Side-chain replacements in a nanobody designed against cyanobacterial thioredoxin

Target, thioredoxin from Cyanobacteriota: MSTVPYIKDSEFDSILTYEGPVVVDFTAPWCGPCRKISPLMEQLAEDYKDRVQVVKIDIDADKATAKKYTIRSIPAVLIFKGGELVENIVGVAPYEKFTAALEQQLQG

Starting nanobody (VHH): QVQLVETGGGLVQPGGSLRLSCTASGFSIIDYFMNWVRQAPGKGLEWLSGIGGEEAYIYYADSVKGRFTISRDNAKNTLYLQMNSLQPDDTAVYFCAKAKDPGAVTLDLEAVDIWGQGTQVTVSS

This is the structural model for those sequences.
């Protein structure tokens, strides 16, 4: 059972008002490498429950946010804090890269 | 030191076939999405196909799906494009291109950091 929801472009500004880091996974159903990231995003959401919000955007279904942040390849994981982009992790990466990025944002 | 060299272009009759090769040096092609891109006379760049990952994920543009086949030989560090049923509007310079980021599918050619010099393909009777 997935705890990481897909959001629509219309929901993006609202999600960024969250008081804490927001992790946005830009993905697509046809994207083979994205499937390696998806379980890591689920794990991240569980490990940081109530401290971090994790969401996904399907770049084929909702194109405006991906265009706004100039997503040129997927998977791309963008981390926001205070409404501002603070980290951009493109491609397949180990879980520890995501947790290290989040820990930096939770310290301050 | 990072280099891509395309070979195998030439003149072919309509309906013919041609196989392009792209040999990489200075990096391992298994680590990156590798792409074929073409530029027809007087036109912009057109992405055709990409291959990447250890699983060899493969993607094609609709314009070439069914006619072109991308493949690679990781031991030779070489990317291939088999082109069948060639038509005059396939006439172009064909480039191989390396994605900038490891493990990421290229959506936009600005996500490419290394280009070959290209090889000319001309389809004419």
């Amino acid at each position: 059972m997935s705890t990481v929801p897909y959001i629509k472009d219309s929901e993006f500004d609202s999600i960024l008002t969250y008081e804490g880091p927001v992790v946005v996974d830009f993905t697509a159903p046809w994207c083979g490498p994205c499937r390696k990231i998806s379980p890591l995003m689920e794990q991240l959401a569980e490990d940081y429950k109530d401290r971090v919000q994790v969401v996904k955007i399907d770049i084929d279904a909702d194109k405006a946010t991906a265009k706004k942040y100039t997503i040129r390849s997927i998977p791309a994981v963008l981390i926001f804090k205070g409404g501002e982009l603070v980290e951009n992790i493109v491609g397949v990466a180990p879980y520890e890269k995501f947790t290290a990025a989040l820990e930096q944002q939770l310290q301050g | 030191q990072v280099q891509l060299v395309e070979t195998g272009g030439g003149l072919v009759q309509p309906g013919g076939s041609l196989r392009l090769s792209c040999t990489a040096s200075g990096f391992s092609i298994i680590d990156y999405f590798m792409n074929w891109v073409r530029q027809a006379p007087g036109k912009g760049l057109e992405w055709l196909s990409g291959i990447g990952g250890e699983e060899a994920y493969i993607y094609y543009a609709d314009s070439v799906k069914g006619r072109f086949t991308i493949s690679r030989d990781n031991a030779k560090n070489t990317l291939y494009l088999q082109m069948n049923s060639l038509q005059p509007d396939d006439t172009a310079v064909y480039f191989c291109a390396k994605a900038k980021d490891p493990g990421a599918v290229t959506l936009d050619l600005e996500a490419v950091d290394i280009w070959g010099q290209g090889t000319q393909v001309t389809v004419s009777s």

The site on the target comprised Trp30 to Pro33, Arg35 and Lys36, Ile59, the loop from Ile71 to Pro75, and Val90 to Val92. The binder's CDR2 lay against the stretch from Trp30 to Lys36, while CDR3 ran along the Ile71 loop and reached Trp30, Pro33 and Val90. All structures and outcomes here were computed, and none was measured. Numbering is sequential along each chain and follows no antibody scheme. Each round altered the working design, meaning the best binder predicted up to that point.

(1) The first round combined Tyr59Val, Asp108Glu and Ala111Met. Tyr59 had rested on target Trp30 and hydrogen-bonded to the Gly32 backbone, while the other two touched target Arg72, Asp108 through both a salt bridge and a backbone hydrogen bond. In predicted binding, the variant fell far short of the starting design and was dropped. It could not be placed reliably on the target, and no single replacement could be blamed.

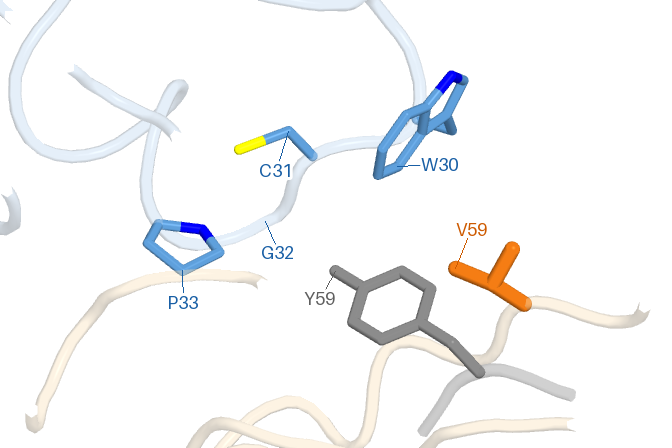
Tyr59Val beside target Trp30 to Pro33, with the old side chain in gray, the new one in orange and target residues in blue. The close-ups each come from a single predicted structure, whose polar contacts are dashed; a bond that most other predictions lack is treated as absent in the text.

(2) Asp101Asn removed the charge from a CDR3 residue lying against target Val90. Binding was predicted to be neither stronger nor weaker, and the replacement was not kept. Asparagine preserved the contact, suggesting that it did not depend on charge, and binder Gly103 gained a backbone hydrogen bond with target Val92.

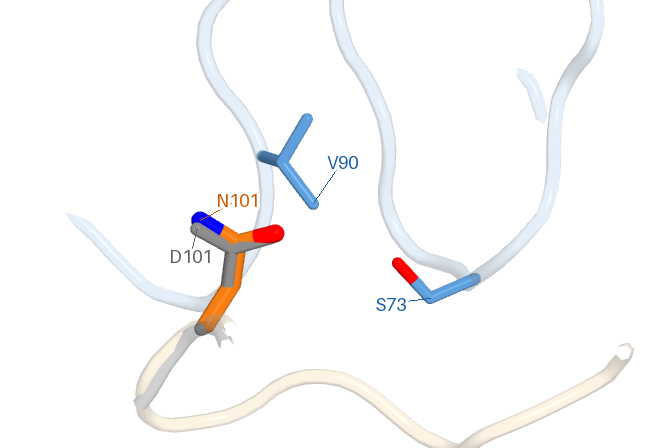
Asp101Asn with target Ser73 and Val90.

(3) Gly52Val added a side chain at a CDR2 position that had no consistent target contact. It produced a gain in modelled binding and entered the working design. The valine settled against target Pro33, probably supplying useful nonpolar cover for the ring, while binder Phe33 lost its contact there. In CDR3, Gly103 gained a backbone hydrogen bond to target Val92, Leu107 reached target Ile71, and Asp108 retained only its salt bridge to target Arg72.

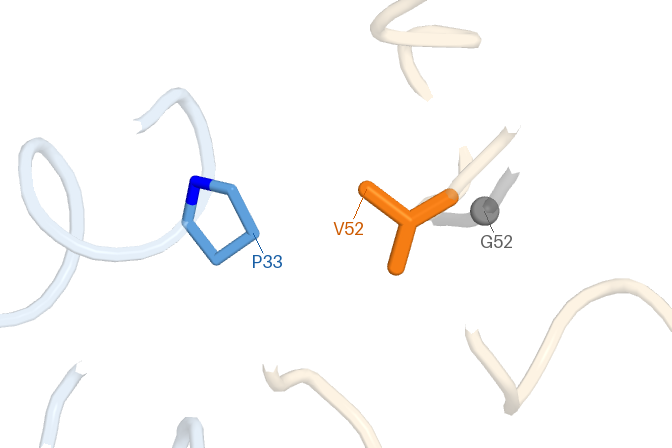
Gly52Val with target Pro33.

(4) Gly103Ile, Ala104Ser and Val105Met changed consecutive CDR3 residues. Gly103 had bonded to the target's Val92 backbone, Ala104 had grazed the surface, and Val105 had met target Trp30 and Pro33 while pairing its backbone with Ile74. In silico, the combination looked like a severe downgrade and was discarded. No dependable binding mode emerged. Crowding by three larger side chains was a plausible cause, although their effects were not separated.

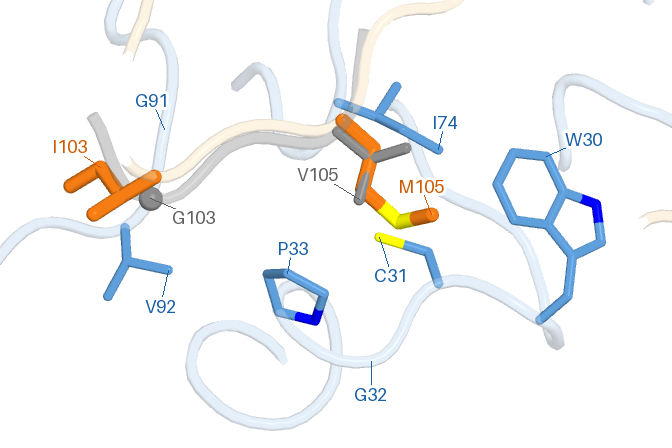
Val105Met and Gly103Ile with target Trp30 to Pro33, Ile74, Gly91 and Val92.

(5) Asp108Ile replaced a CDR3 carboxylate that formed a salt bridge with target Arg72. The change was computed to destabilize binding, so aspartate stayed. Isoleucine lay against the arginine, but nonpolar contact apparently did not make up for the lost charge pair.

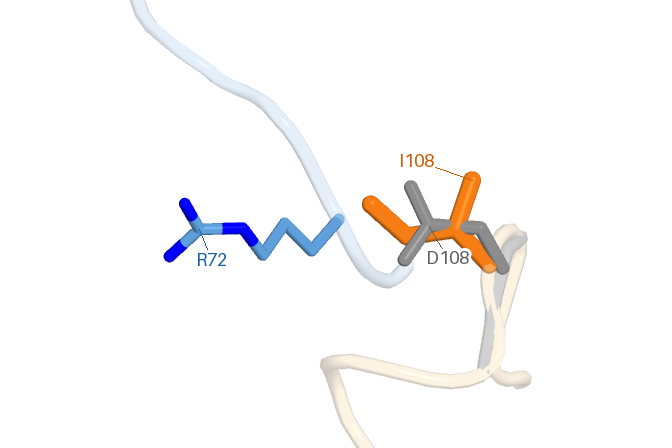
Asp108Ile with target Arg72.

(6) Val105Gln altered the CDR3 side chain that sat against target Trp30 and Pro33. The variant was predicted to underperform the working design by a wide margin. Glutamine kept the Trp30 contact and the backbone bond to target Ile74 but lost Pro33. A longer, polar side chain was probably a poor match for these two rings.

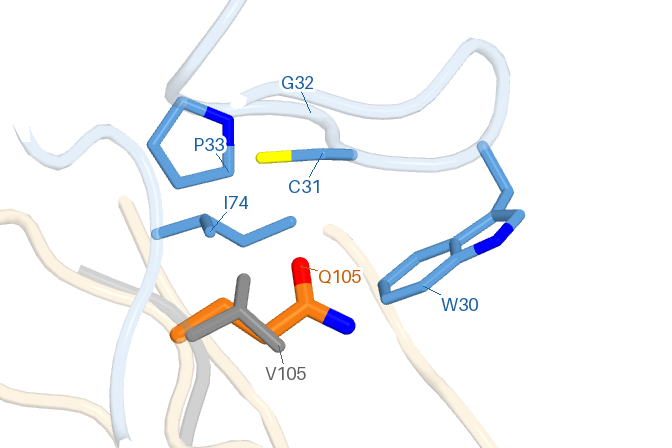
Val105Gln with target Trp30 to Pro33 and Ile74.

(7) Tyr57Leu, Val105Ser and Asp108Arg were introduced together. Tyr57 in CDR2 had covered target Gly32 and Pro33, Val105 had engaged target Trp30, Pro33 and Ile74, and Asp108 had paired with target Arg72. The expected effect was much weaker binding, and none was retained. The model gave no trustworthy pose. Reduced nonpolar contact and repulsion between the arginines may both have contributed.

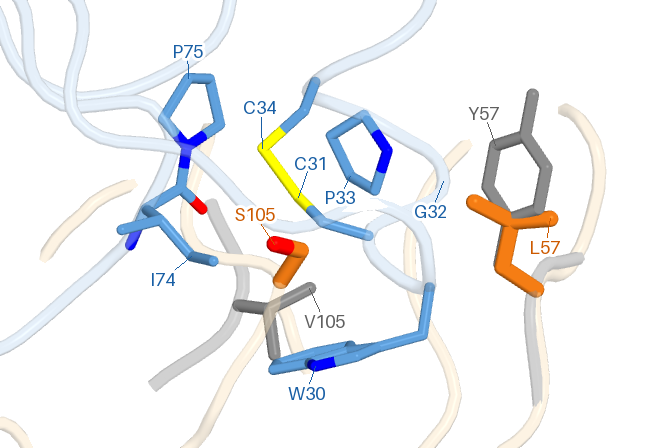
Val105Ser and Tyr57Leu, overlaid on the earlier design's pose, with target Trp30 to Cys34, Ile74 and Pro75.

(8) This round joined Tyr59Trp, Asp108Ile and Glu110Tyr. Tyr59 had leaned on target Trp30 and hydrogen-bonded to the backbone there and at Gly32, and both acids had formed salt bridges with target Arg72. The set produced a large loss in predicted binding and left the binder's placement uncertain. Asp108Ile had been unfavorable alone, but the share of the other two was unresolved.

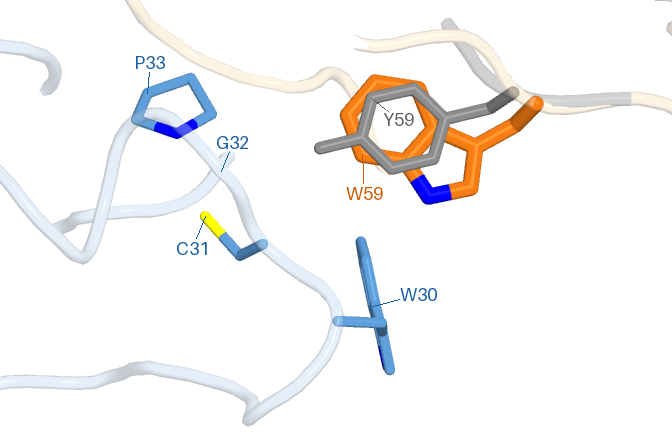
Tyr59Trp with target Trp30 to Pro33.

(9) Thr106Tyr enlarged a CDR3 residue that only brushed target Arg72 and Ser73. By computation it was a downgrade, and threonine stayed. Tyrosine remained just as peripheral, while neighboring Leu107 lost contact with target Ser73, suggesting that the ring disturbed the seating of the loop.

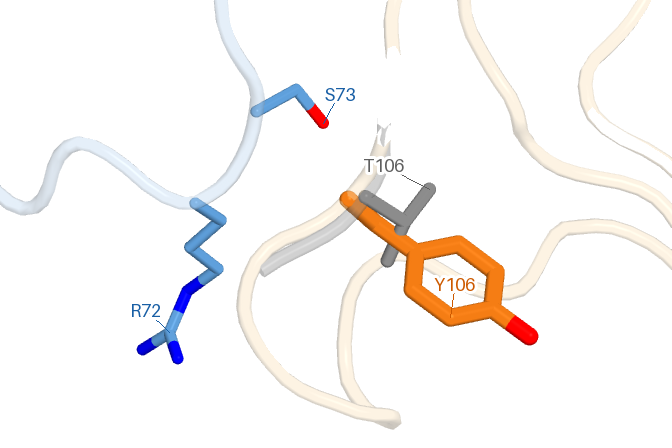
Thr106Tyr with target Arg72 and Ser73.

(10) Thr106Ile replaced the same threonine at the fringe of target Arg72 and Ser73. It was predicted to stabilize binding and was carried forward. Isoleucine itself hardly touched the target, but Asp108 again rested against Arg72, and the backbone bond with target Val92 passed from binder Gly103 to Pro102. Direct contacts did not explain the gain. Isoleucine, unlike tyrosine, retains threonine's β-branching, and a less polar version of that shape may have steadied the loop.

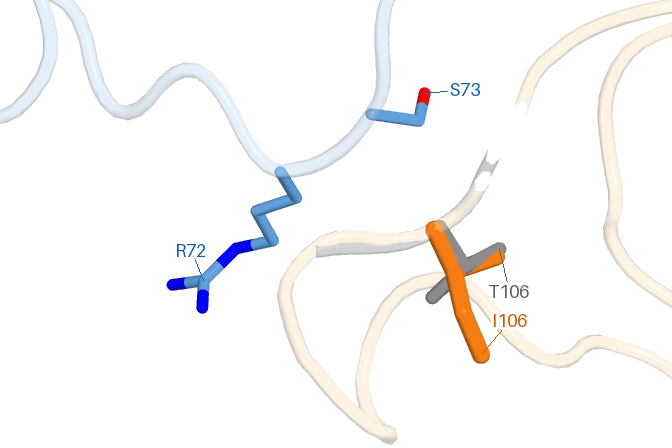
Thr106Ile with target Arg72 and Ser73.

(11) Leu107Asp changed a CDR3 residue that touched target Trp30, Ile59 and Ile71 to Ile74 and shared a backbone hydrogen bond with Arg72. The variant's modelled binding was far below that of the working design. No reliable complex was obtained, probably because burying a carboxylate in this largely hydrophobic pocket would strip it of water with little compensation.

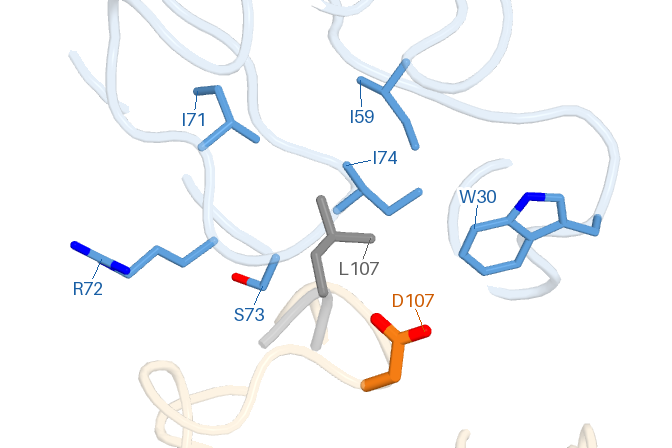
Leu107Asp, overlaid on the earlier design's pose, with target Trp30, Ile59 and Ile71 to Ile74.

(12) Tyr59Leu exchanged the CDR2 phenol that contacted target Trp30 and hydrogen-bonded to the Trp30 and Gly32 backbone. Binding was expected to weaken, and tyrosine was retained. Leucine still touched Trp30, and binder Val105 added contacts with target Cys31 and Ile74, but the tyrosine's hydrogen bonds were gone. Their loss was the likeliest cause.

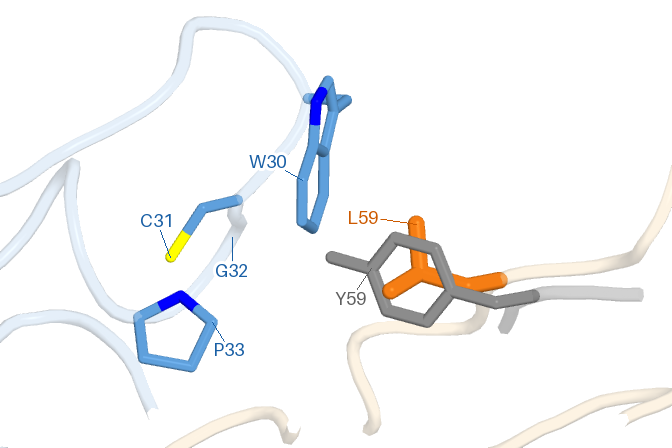
Tyr59Leu with target Trp30 to Pro33.

(13) Asp101Phe put an aromatic ring where aspartate had met target Val90. It produced no net change in predicted binding and was not adopted. Phenylalanine touched the same valine, as asparagine had, which suggested little preference for size or polarity here.

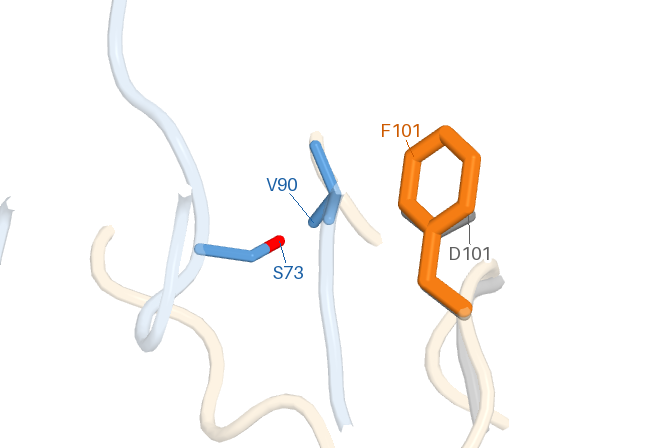
Asp101Phe with target Ser73 and Val90.

(14) Gly103Asn added a side chain to a residue that by then only skimmed target Pro33, Ile74, Pro75, Gly91 and Val92. In silico, the variant looked level with the working design, which was left unchanged. Asparagine lay against Val92, so there appeared to be room for it, though the contact brought no evident benefit.

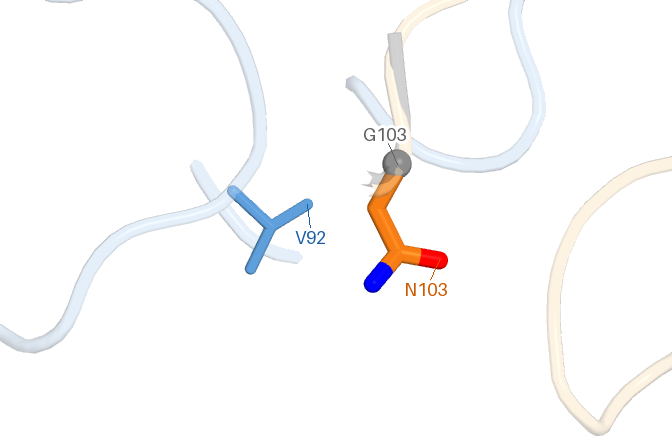
Gly103Asn with target Val92.

(15) Leu107Trp replaced the leucine lodged among target Trp30, Ile59 and Ile71 to Ile74. The computed verdict was strongly destabilizing for binding, and leucine stayed. The variant had no well-defined pose. The indole was probably too large for the pocket, implying that fit mattered as well as hydrophobicity.

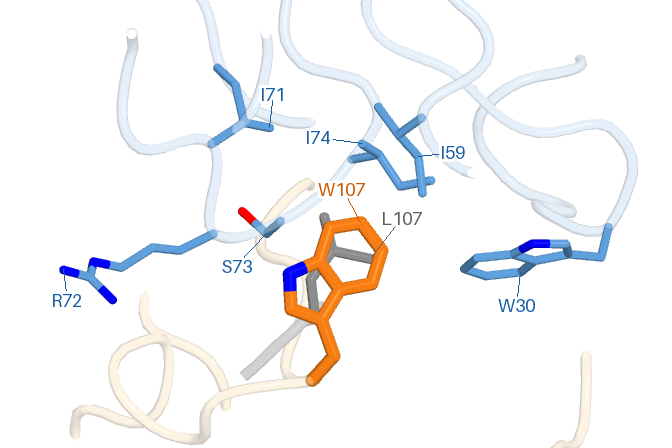
Leu107Trp, overlaid on the earlier design's pose, with target Trp30, Ile59 and Ile71 to Ile74.

(16) Glu110Gly removed a CDR3 side chain that lay along target Arg72 and formed a salt bridge with it. Predicted binding paralleled that of the working design, and the replacement was not kept. Glycine made only glancing contact with the arginine. This salt bridge seemed dispensable, perhaps because binder Asp108 still supplied a countercharge.

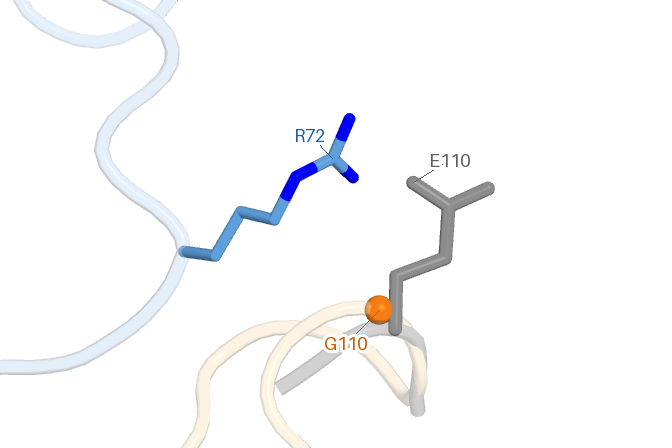
Glu110Gly with target Arg72.

(17) Phe33Met, Asp101Asn and Gly103Asp were combined. Binder Phe33 in CDR1 no longer had a consistent target contact, Asp101 touched target Val90, and Gly103 lightly brushed target Val92 and nearby residues. The expected effect was stronger binding, and all three entered the working design. Met33 made no lasting contact and Asn101 stayed on Val90, whereas Asp103 rested against Val92 and took over the backbone bond from binder Pro102. Although the visible change centered on position 103, the gain could not be assigned to one replacement.

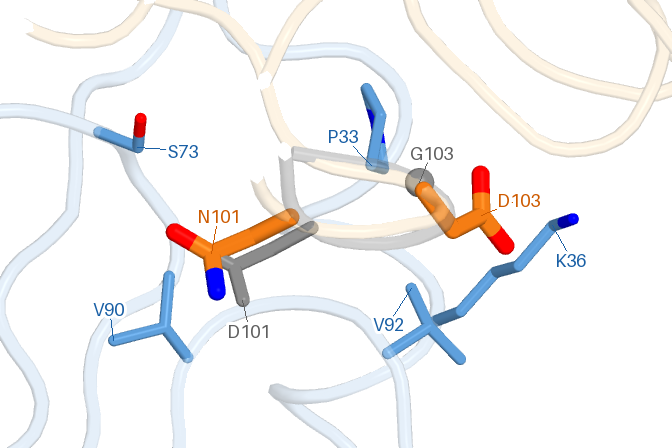
Gly103Asp and Asp101Asn with target Pro33, Lys36, Ser73, Val90 and Val92.

(18) Ile106Phe, Leu107Asn and Asp108Glu altered the CDR3 segment beside target Arg72. Ile106 had been peripheral, Leu107 had filled the hydrophobic pocket, and Asp108 had lain against the arginine in a salt bridge. Together they produced a large loss in modelled binding and were rejected. Phe106 had no stable contact, Asn107 touched only Arg72, and Glu108 kept just the salt bridge. Vacating the pocket was a plausible cause, though it was not isolated.

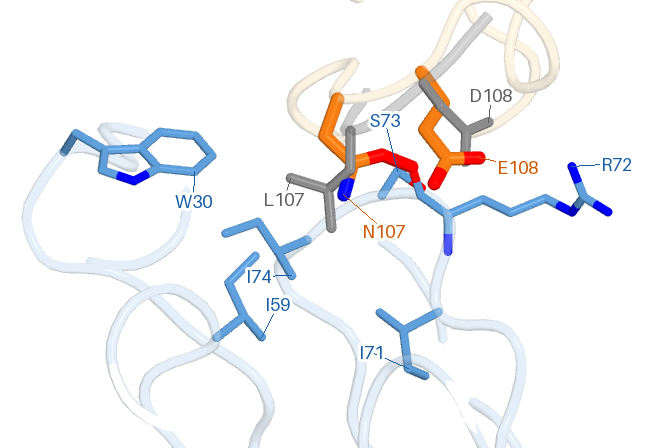
Leu107Asn and Asp108Glu with target Trp30, Ile59 and Ile71 to Ile74.

The best design overall came from round 17 and carried Phe33Met, Gly52Val, Asp101Asn, Gly103Asp and Thr106Ile. Its interface was modelled with confidence, and its predicted binding was far better than that of the starting design.

Final sequence: QVQLVETGGGLVQPGGSLRLSCTASGFSIIDYMMNWVRQAPGKGLEWLSGIVGEEAYIYYADSVKGRFTISRDNAKNTLYLQMNSLQPDDTAVYFCAKAKNPDAVILDLEAVDIWGQGTQVTVSS

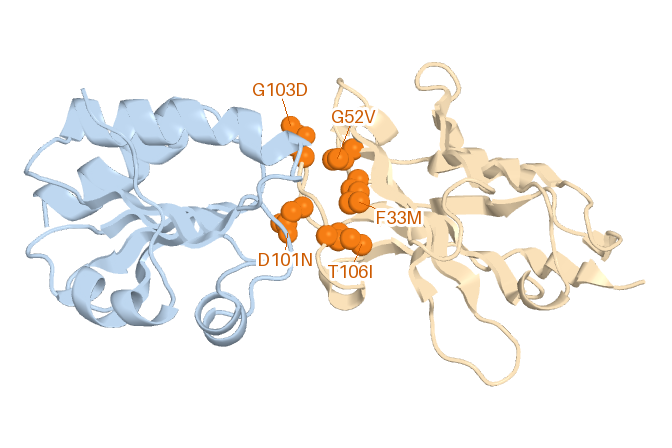
The final complex, with the target in pale blue, the binder in pale orange and side chains that differ from the start as orange spheres.

Against this target, the predictions favored closely fitting aliphatic side chains on the binder: Leu107 in the pocket between target Trp30, Ile59 and the Ile71 loop, Val105 against target Trp30 and Pro33, and Val52 on that same proline. The preferred polar contacts came from binder Tyr59, bonding to the target backbone, and Asp108, pairing with target Arg72. Isoleucine did best at binder position 106 despite minimal contact, and Asp103 was favored as part of a combination. Binder Glu55 and Tyr57 met target Lys36 and the Gly32–Pro33 pair, respectively, but neither was tested alone, while positions 101 and 110 tolerated the replacements tried singly. The predictions disfavored an acid or a bulky ring at 107, a long polar side chain at 105, tyrosine at 106, and aliphatic substitutes for Tyr59 or Asp108.